Student: An exposed leucine juts from a helix of our target, an acyl carrier protein from Eubacteriales, into a cluster of nanobody side chains. How do edits around it and further along the interface compare?

The target sequence is: MSMEKQFKELVSQYCQVSPDNLKGDSRFREDLDFSSLDFMSFLGELEDEFDIELQQERIVNIRTIDEALSMIQDLQEAS

The starting nanobody is: QVQLQESGGGLVQPGGSLRLSCAASGFTFRDNNMYWVRQAPEKGLEWVSTITKGRGSTYYADSVKGRFTVSRDNAKNTLYLQMNSLKPEDAAQYYCAKLGDRRYGRRKYYRGQGTQVTVSS

Computed backbone of the complex, before any changes:
């Protein structure tokens, strides 16, 4: 399973949108209806799923699917 | 069955400290990320802090960073929140929480009844 598909499968656990219907420009709060608890829970699960350590300074600027994917890719390449 | 029970709340003056505890049972505590959330009157639920399973990475809302410290004791199945330099804005009902099982659509959160923190001069 590709990283993008695995990521979208995880996102779909927090919203009413299936993985195949998630778009890169979908906004977590405005389009997917994430609460702050949803978003922070999702980020904690990302660490486990992708074996990365998130930097809180980066996550405050993450608003869309593509931004989160780019962050994961950057963190995996740096490891 | 999942049970979470918060305690340690109370009345403090601005600048004071409190330590909250959350006793957990009915699930494998060490295998779960844990969260603190709070709710002030007429406000929605606000995320406060996360501590991950395993290594125990910690994350904080900007409004509490530097003042609150989350920790866990996996041997005692207990989650803690050390709150220092309390402000009136911190007054709320505090809950510990865990995610329910993975599923499509919105996952549910488990939380306890909460513990009240009141900050007044």
């Amino acid at each position: 399973m590709s990283m993008e598909k695995q990521f979208k499968e995880l996102v779909s656990q927090y919203c009413q949108v299936s993985p195949d219907n998630l778009k890169g420009d979908s906004r977590f709060r405005e389009d997917l209806d994430f609460s702050s608890l949803d978003f922070m829970s999702f980020l904690g699960e990302l660490e486990d799923e992708f074996d990365i350590e998130l930097q809180q300074e980066r996550i405050v600027n993450i608003r869309t699917i593509d931004e989160a994917l780019s962050m994961i890719q950057d963190l995996q390449e740096a490891s | 069955q999942v049970q979470l029970q918060e305690s340690g709340g109370g009345l403090v003056q601005p600048g004071g400290s409190l330590r909250l505890s959350c006793a957990a049972s009915g699930f494998t505590f060490r295998d779960n990320n844990m969260y603190w959330v709070r709710q002030a009157p007429e406000k929605g639920l606000e995320w406060v802090s996360t501590i991950t399973k395993g290594r125990g990475s910690t994350y904080y809302a900007d409004s509490v960073k530097g003042r609150f410290t989350v920790s866990r004791d996996n041997a005692k199945n207990t989650l803690y929140l050390q709150m220092n330099s309390l402000k009136p804005e911190d007054a709320a009902q505090y809950y510990c929480a865990k995610l329910g099982d993975r599923r499509y659509g919105r996952r549910k959160y488990y939380r306890g009844q909460g513990t009240q923190v009141t900050v007044s001069s």

Tutor: Every structure here is predicted, and every change in binding is computed from those structures rather than measured. Numbering runs sequentially along each chain, without an antibody scheme. Your leucine is target Leu37, which meets binder Tyr35, Val37, Trp47 and Tyr109. Further along, the target turns acidic, with Glu45, Glu47 and Asp48. Of the nanobody's three binding loops, CDR1 and CDR2 face this stretch, while CDR3 also reaches target Gln13 and Tyr14.

Student: What does Arg102Ile do in CDR3?

Tutor: It is predicted to improve binding, and this design becomes the current lead, on which further edits are made. Isoleucine gives up arginine's salt bridges to target Glu45 and Glu49 but still rests against Gln13. Nearby, the binder backbone trades a hydrogen bond with target Ser12 for bonds with Cys15 and Gln16, so the loop may sit better.

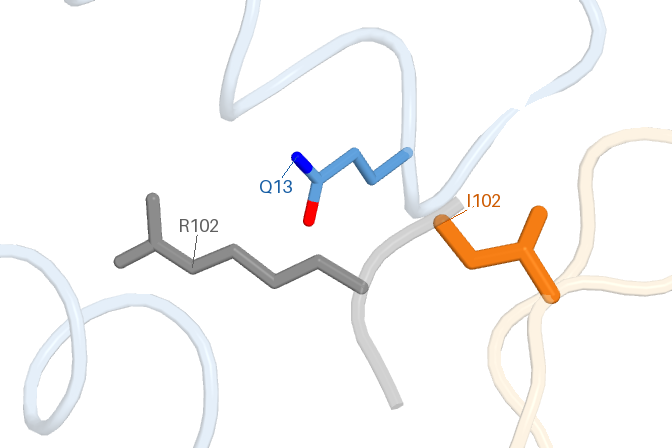
Arg102Ile beside target Gln13, with the old binder laid onto the new pose, the old side chain gray, the new one orange and the target blue. Only one of the repeated predictions is pictured each time, with dashes for its possible hydrogen bonds; the text goes by what most predictions agree on, which may be fewer bonds.

Student: And Ile102Asp at the same position?

Tutor: Computed binding goes down sharply. Aspartate loses the packing against target Gln13 and finds no lasting partner. A negative charge is probably unwelcome near the target glutamates that arginine could reach.

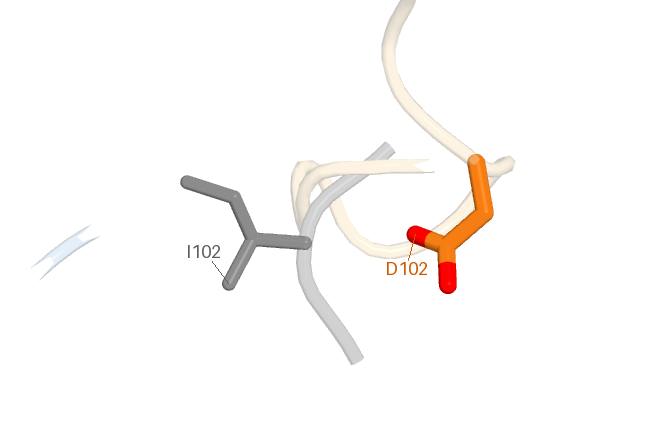
Ile102Asp, with the old binder laid onto the new pose and no target residue close enough to draw.

Student: How about Thr52Ser in CDR2 with Tyr109His in CDR3?

Tutor: That design scores about level with the current lead, so neither edit is kept. Serine loses threonine's glancing contact with target Glu47. Histidine still lies against target Leu37 and hydrogen-bonds to Ser41, though it no longer bonds to Asp38. A polar ring seems able to do much of tyrosine's job.

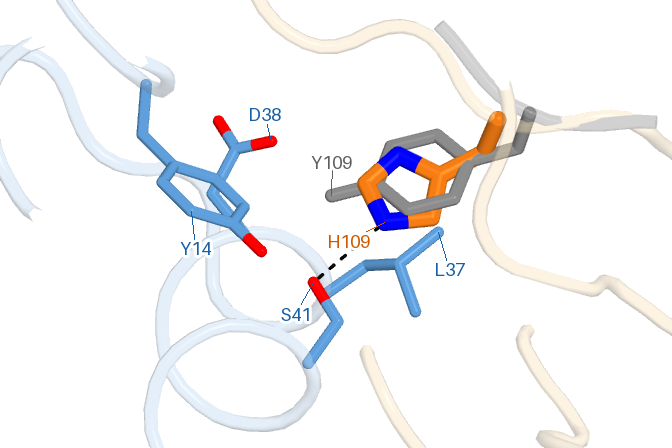
Tyr109His with target Tyr14, Leu37, Asp38 and Ser41.

Student: What happens with Asn33Thr in CDR1?

Tutor: It is predicted to impair binding. Asparagine hydrogen-bonds to target Glu45 and the backbone of Gly44, whereas threonine holds neither. Its shorter, branched side chain probably cannot reach them.

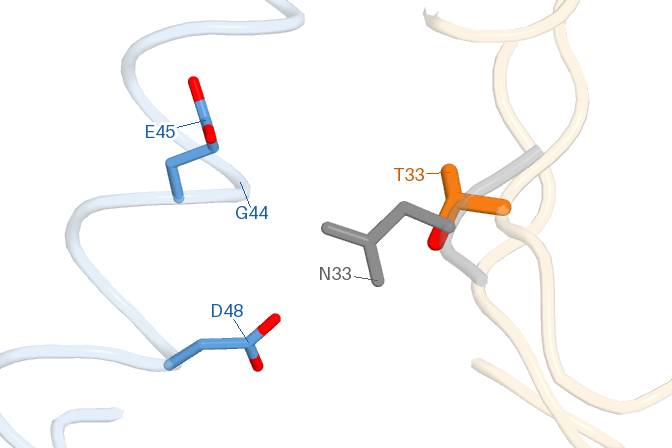
Asn33Thr with target Gly44, Glu45 and Asp48.

Student: Suppose Arg55Tyr in CDR2 comes with Tyr104Leu in CDR3?

Tutor: The pair scores far below the current lead. Binder Arg55 lay against target Glu53, and binder Tyr104 bonded through its backbone to target Gln16. The variant has no reliably predicted placement, so its contacts are unknown, and the two effects cannot be separated.

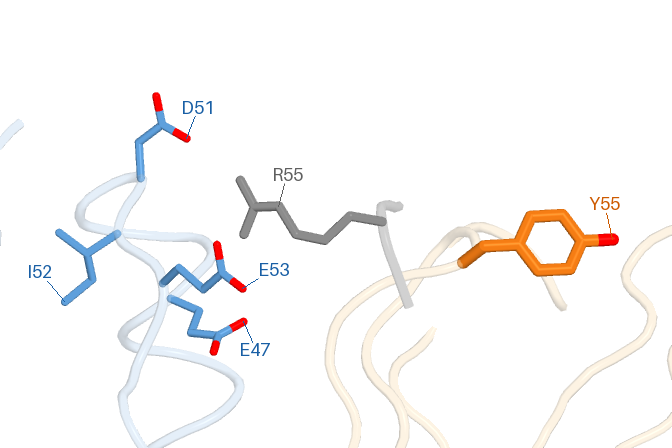
Arg55Tyr laid onto the earlier design's pose, with target Glu47, Asp51, Ile52 and Glu53.

Student: What about Tyr35Gly in CDR1?

Tutor: Computed binding falls steeply. The tyrosine ring covers target Leu37 and Ser41, while glycine only grazes Met40. Binder Trp47 also loses its contact with target Leu37, which suggests that the ring supports the packing around it.

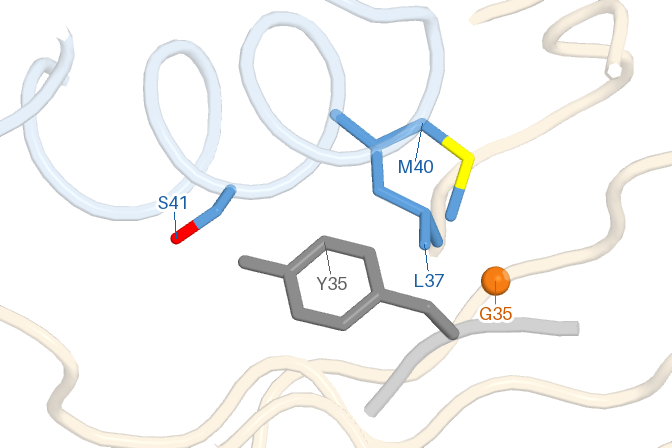
Tyr35Gly with target Leu37, Met40 and Ser41.

Student: And Tyr35Asn?

Tutor: It also scores far below the current lead. Asparagine reaches target Leu37 but no longer packs against Ser41, and binder Trp47 again comes away from that leucine. Both results point to a need for a broad side chain over this exposed patch.

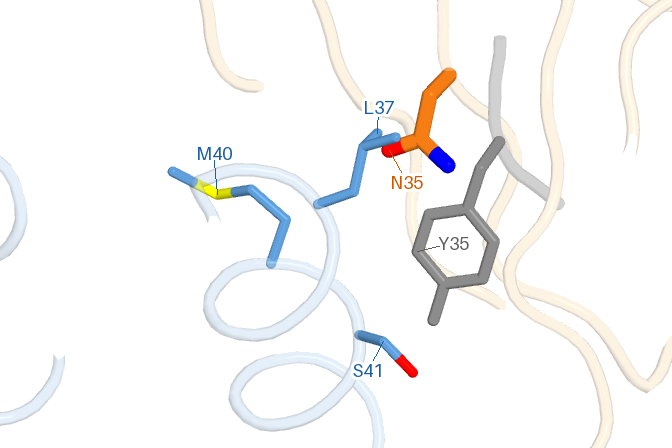
Tyr35Asn with target Leu37, Met40 and Ser41.

Student: How does Arg107Met fare in CDR3?

Tutor: It is predicted to impair binding severely. Arginine hydrogen-bonded to target Gln13 and leaned on Tyr14. Methionine lacks arginine's hydrogen-bond donors, but the modelled complex is too uncertain to show whether that is the cause.

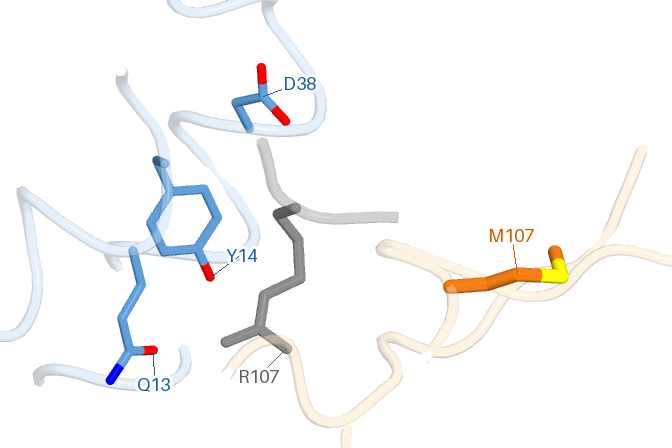
Arg107Met laid onto the earlier design's pose, with target Gln13, Tyr14 and Asp38.

Student: What does Ile102Leu do?

Tutor: Computed binding goes down. Leucine still touches target Gln13, but the backbone bonds from binder Tyr104 and Gly105 to target Gln16 and Cys15 disappear. Isoleucine branches closer to the backbone, and may hold the loop in a shape that its isomer does not.

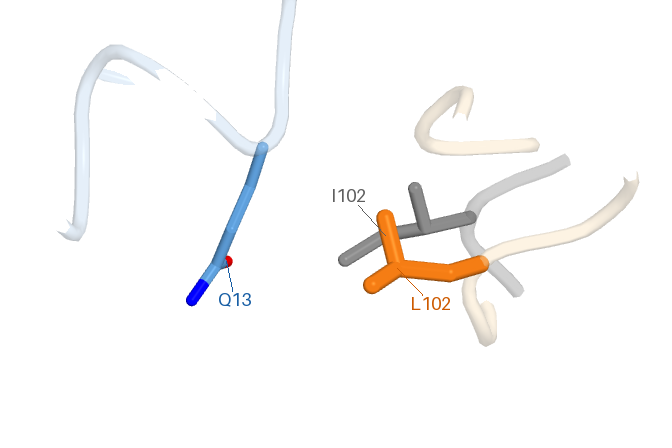
Ile102Leu beside target Gln13.

Student: And Thr52His together with Tyr109Arg?

Tutor: That design scores far below the current lead, with no dependable pose. Threonine only brushed target Glu47, whereas tyrosine covered Leu37 and bonded to Asp38 and Ser41. Losing that ring is a plausible cause, although the histidine may contribute.

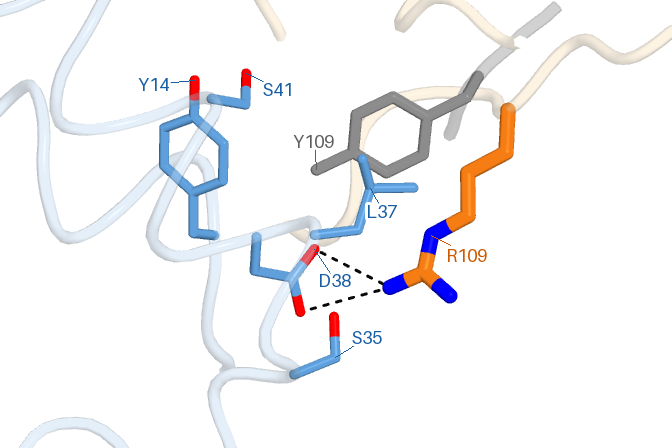
Tyr109Arg with target Tyr14, Ser35, Leu37, Asp38 and Ser41.

Student: What comes of Leu99Asn with Arg107Asn, both in CDR3?

Tutor: Together they are predicted to impair binding. Binder Asn99 replaces leucine's packing against target Glu45 with hydrogen bonds to Ser41 and Glu45. Binder Asn107, however, loses target Gln13 and Tyr14, and hydrogen bonds elsewhere go too. The new bonds apparently fail to repay those losses.

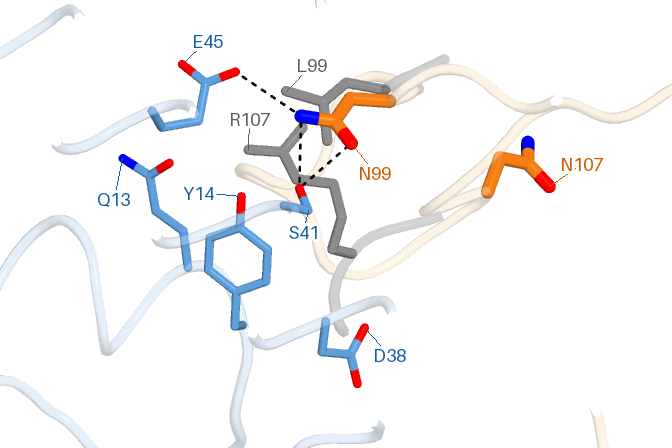
Leu99Asn and Arg107Asn with target Gln13, Tyr14, Asp38, Ser41 and Glu45.

Student: What about Tyr109Phe?

Tutor: Computed binding drops a long way, and the binder can no longer be placed with confidence. Phenylalanine lacks only the hydroxyl, the group able to bond to target Asp38 and Ser41. Since histidine kept a bond to that serine and was tolerated, this position seems to need hydrogen bonding as well as a ring.

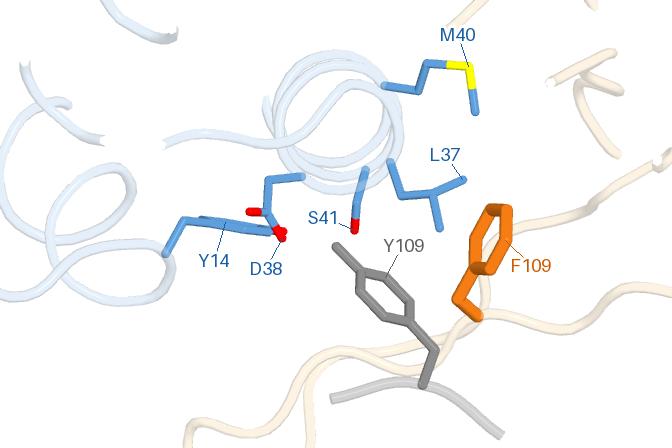
Tyr109Phe with target Tyr14, Leu37, Asp38, Met40 and Ser41.

Student: How does Arg55Asn compare?

Tutor: It scores far below the current lead. Arginine lay against target Glu53, and its length and positive charge may suit that acidic edge. With no trustworthy pose for the variant, the contacts do not explain so large a drop.

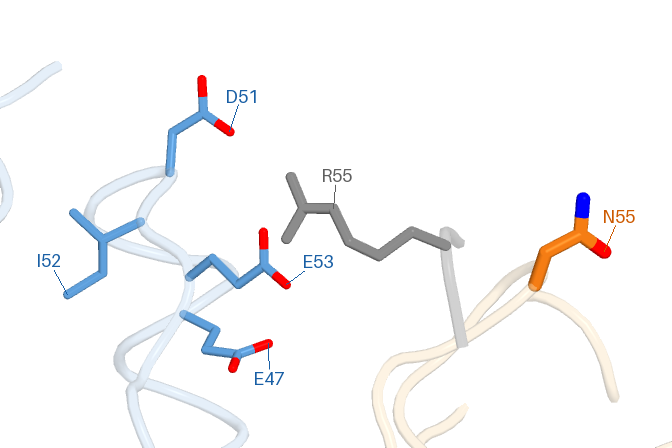
Arg55Asn laid onto the earlier design's pose, with target Glu47, Asp51, Ile52 and Glu53.

Student: What does Thr52Glu do?

Tutor: It is predicted to impair binding greatly, and leaves the pose unresolved. Threonine sat just within reach of target Glu47, so a glutamate here would probably bring like charges together.

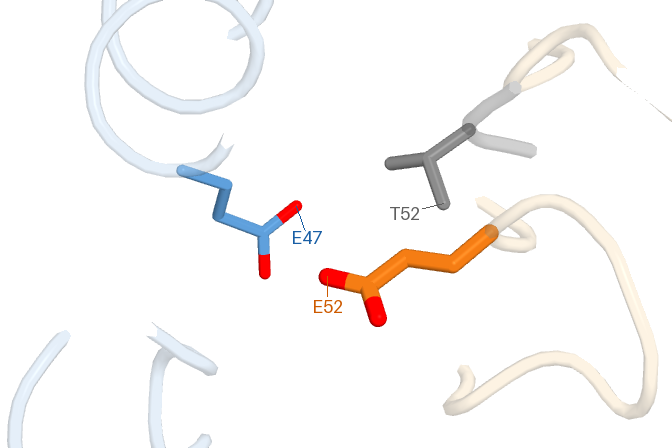
Thr52Glu beside target Glu47.

Student: And Asn33Asp with Arg107Gly?

Tutor: Computed binding goes down heavily, and the new contacts cannot be read reliably. Aspartate puts a negative charge where asparagine bonded to target Gly44 and Glu45. Glycine removes the side chain that met target Gln13 and Tyr14, and may loosen the loop. Either edit could be responsible.

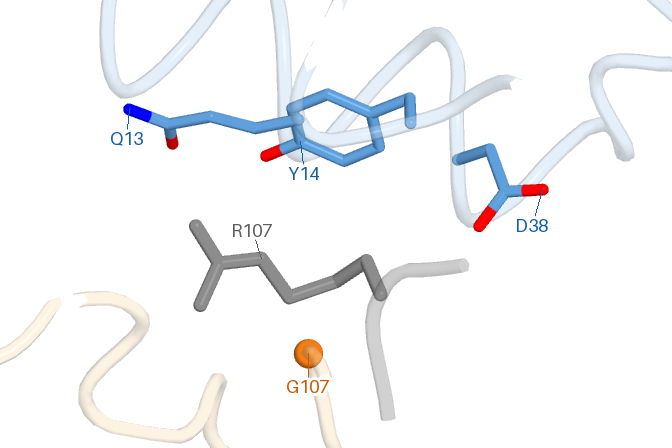
Arg107Gly laid onto the earlier design's pose, with target Gln13, Tyr14 and Asp38.

Student: What about Thr52Arg?

Tutor: Computed binding goes up, and this design, which retains Arg102Ile, becomes the current lead. Where threonine hardly reached target Glu47, arginine forms salt bridges with Glu47 and Asp48 and bonds to the backbone of Gly44. Binder Ser57 gains a bond to target Glu53, although binder Asn33, Lys53 and Arg55 each lose a contact. Set beside the glutamate result, this suggests that the acidic patch favors a long, positive side chain.

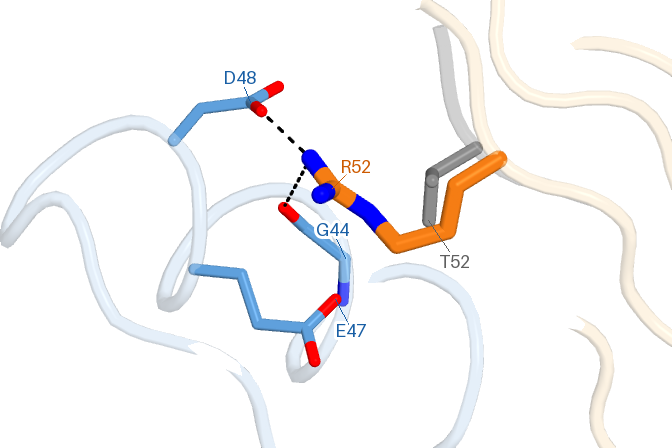
Thr52Arg with target Gly44, Glu47 and Asp48.

Student: How does Tyr104Arg fare?

Tutor: Predicted binding is essentially unchanged, and the edit is not carried forward. Both residues bond to target Gln16 through their backbone, which may be why this side-chain swap matters so little.

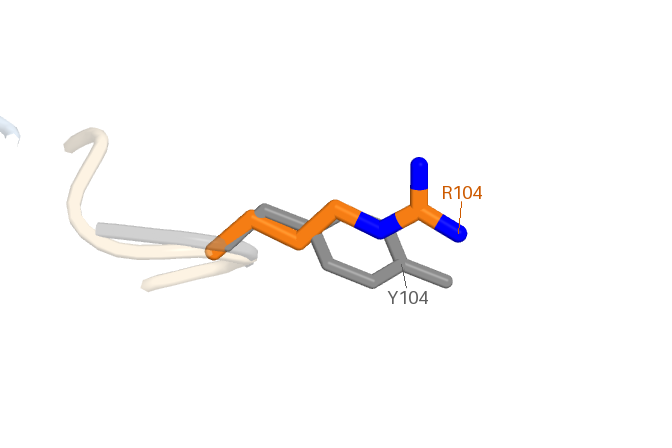
Tyr104Arg, with no target residue close enough to draw.

Student: What happens with Tyr59Ile in CDR2 plus Arg107Ala?

Tutor: The pair scores above the current lead and replaces it. Binder Ile59 loses tyrosine's hydrogen bonds to target Glu47 and Leu54 but keeps the packing against Met40, Gln56 and the target's own Ile59. Alanine still touches target Tyr14, without arginine's links to Gln13 and Glu45.

Neighbors adjust too: binder Ile102 reaches target Tyr14, and binder Gly105 pairs with the backbone of target Gln13. Binder Arg52 releases target Gly44 and Asp48 and bonds to the backbone of Leu54. Smaller side chains may let the loops settle differently, but neither edit can be credited alone.

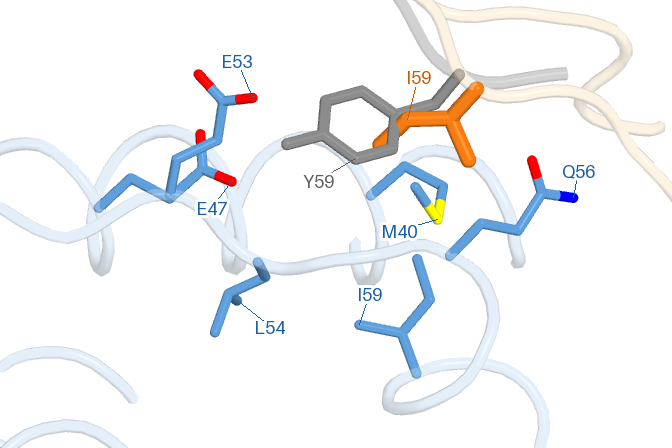
Tyr59Ile with target Met40, Glu47, Glu53, Leu54, Gln56 and Ile59.

Student: And Arg52Lys with Tyr109Ser?

Tutor: That design scores far below the current lead and has no convincing pose. Lysine keeps the charge but lacks the broad, flat tip with which arginine bridged target Glu47 and Glu53. Serine keeps a hydroxyl but lacks the ring that covered target Leu37 and carried tyrosine's hydroxyl to Asp38 and Ser41. Both losses could matter.

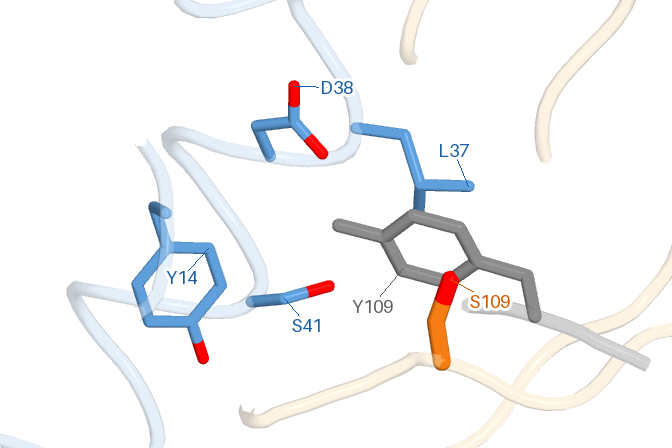
Tyr109Ser with target Tyr14, Leu37, Asp38 and Ser41.

Student: Which design ranks highest overall?

Tutor: The one carrying Thr52Arg, Tyr59Ile, Arg102Ile and Arg107Ala. It scores far above the start and its interface is confidently predicted, though whether it really binds is unknown.

Its sequence is: QVQLQESGGGLVQPGGSLRLSCAASGFTFRDNNMYWVRQAPEKGLEWVSTIRKGRGSTIYADSVKGRFTVSRDNAKNTLYLQMNSLKPEDAAQYYCAKLGDIRYGRAKYYRGQGTQVTVSS

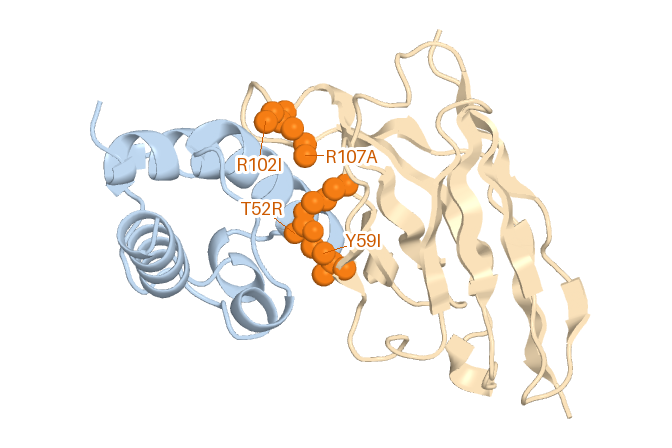
The final complex, with the target pale blue, the binder pale orange and the side chains that differ from the start as orange spheres.

Student: So what does this target want from a binder?

Tutor: The predictions favor a largely aromatic cover over target Leu37, Met40 and Ser41, supplied by binder Tyr35, Val37, Trp47 and Tyr109. Binder position 35 does best with its large ring, and 109 with a ring that can also hydrogen-bond. Beside them, binder Ile59 provides nonpolar packing.

Along the target's acidic stretch, they favor positive side chains in CDR2, with binder Arg52 bridging target Glu47 and Glu53 and binder Lys53 pairing with target Asp48. Binder Arg55 and Asn33 are worth keeping, since replacing either lowered computed binding. Near target Gln13 and Tyr14, they favor binder Ile102 and a CDR3 backbone placed to hydrogen-bond with the target. Alanine suits binder position 107, at least alongside Tyr59Ile.

On the binder, the predictions argue against acidic residues at 52 or 102, small residues at 35, methionine at 107, and a ring without a polar group at 109.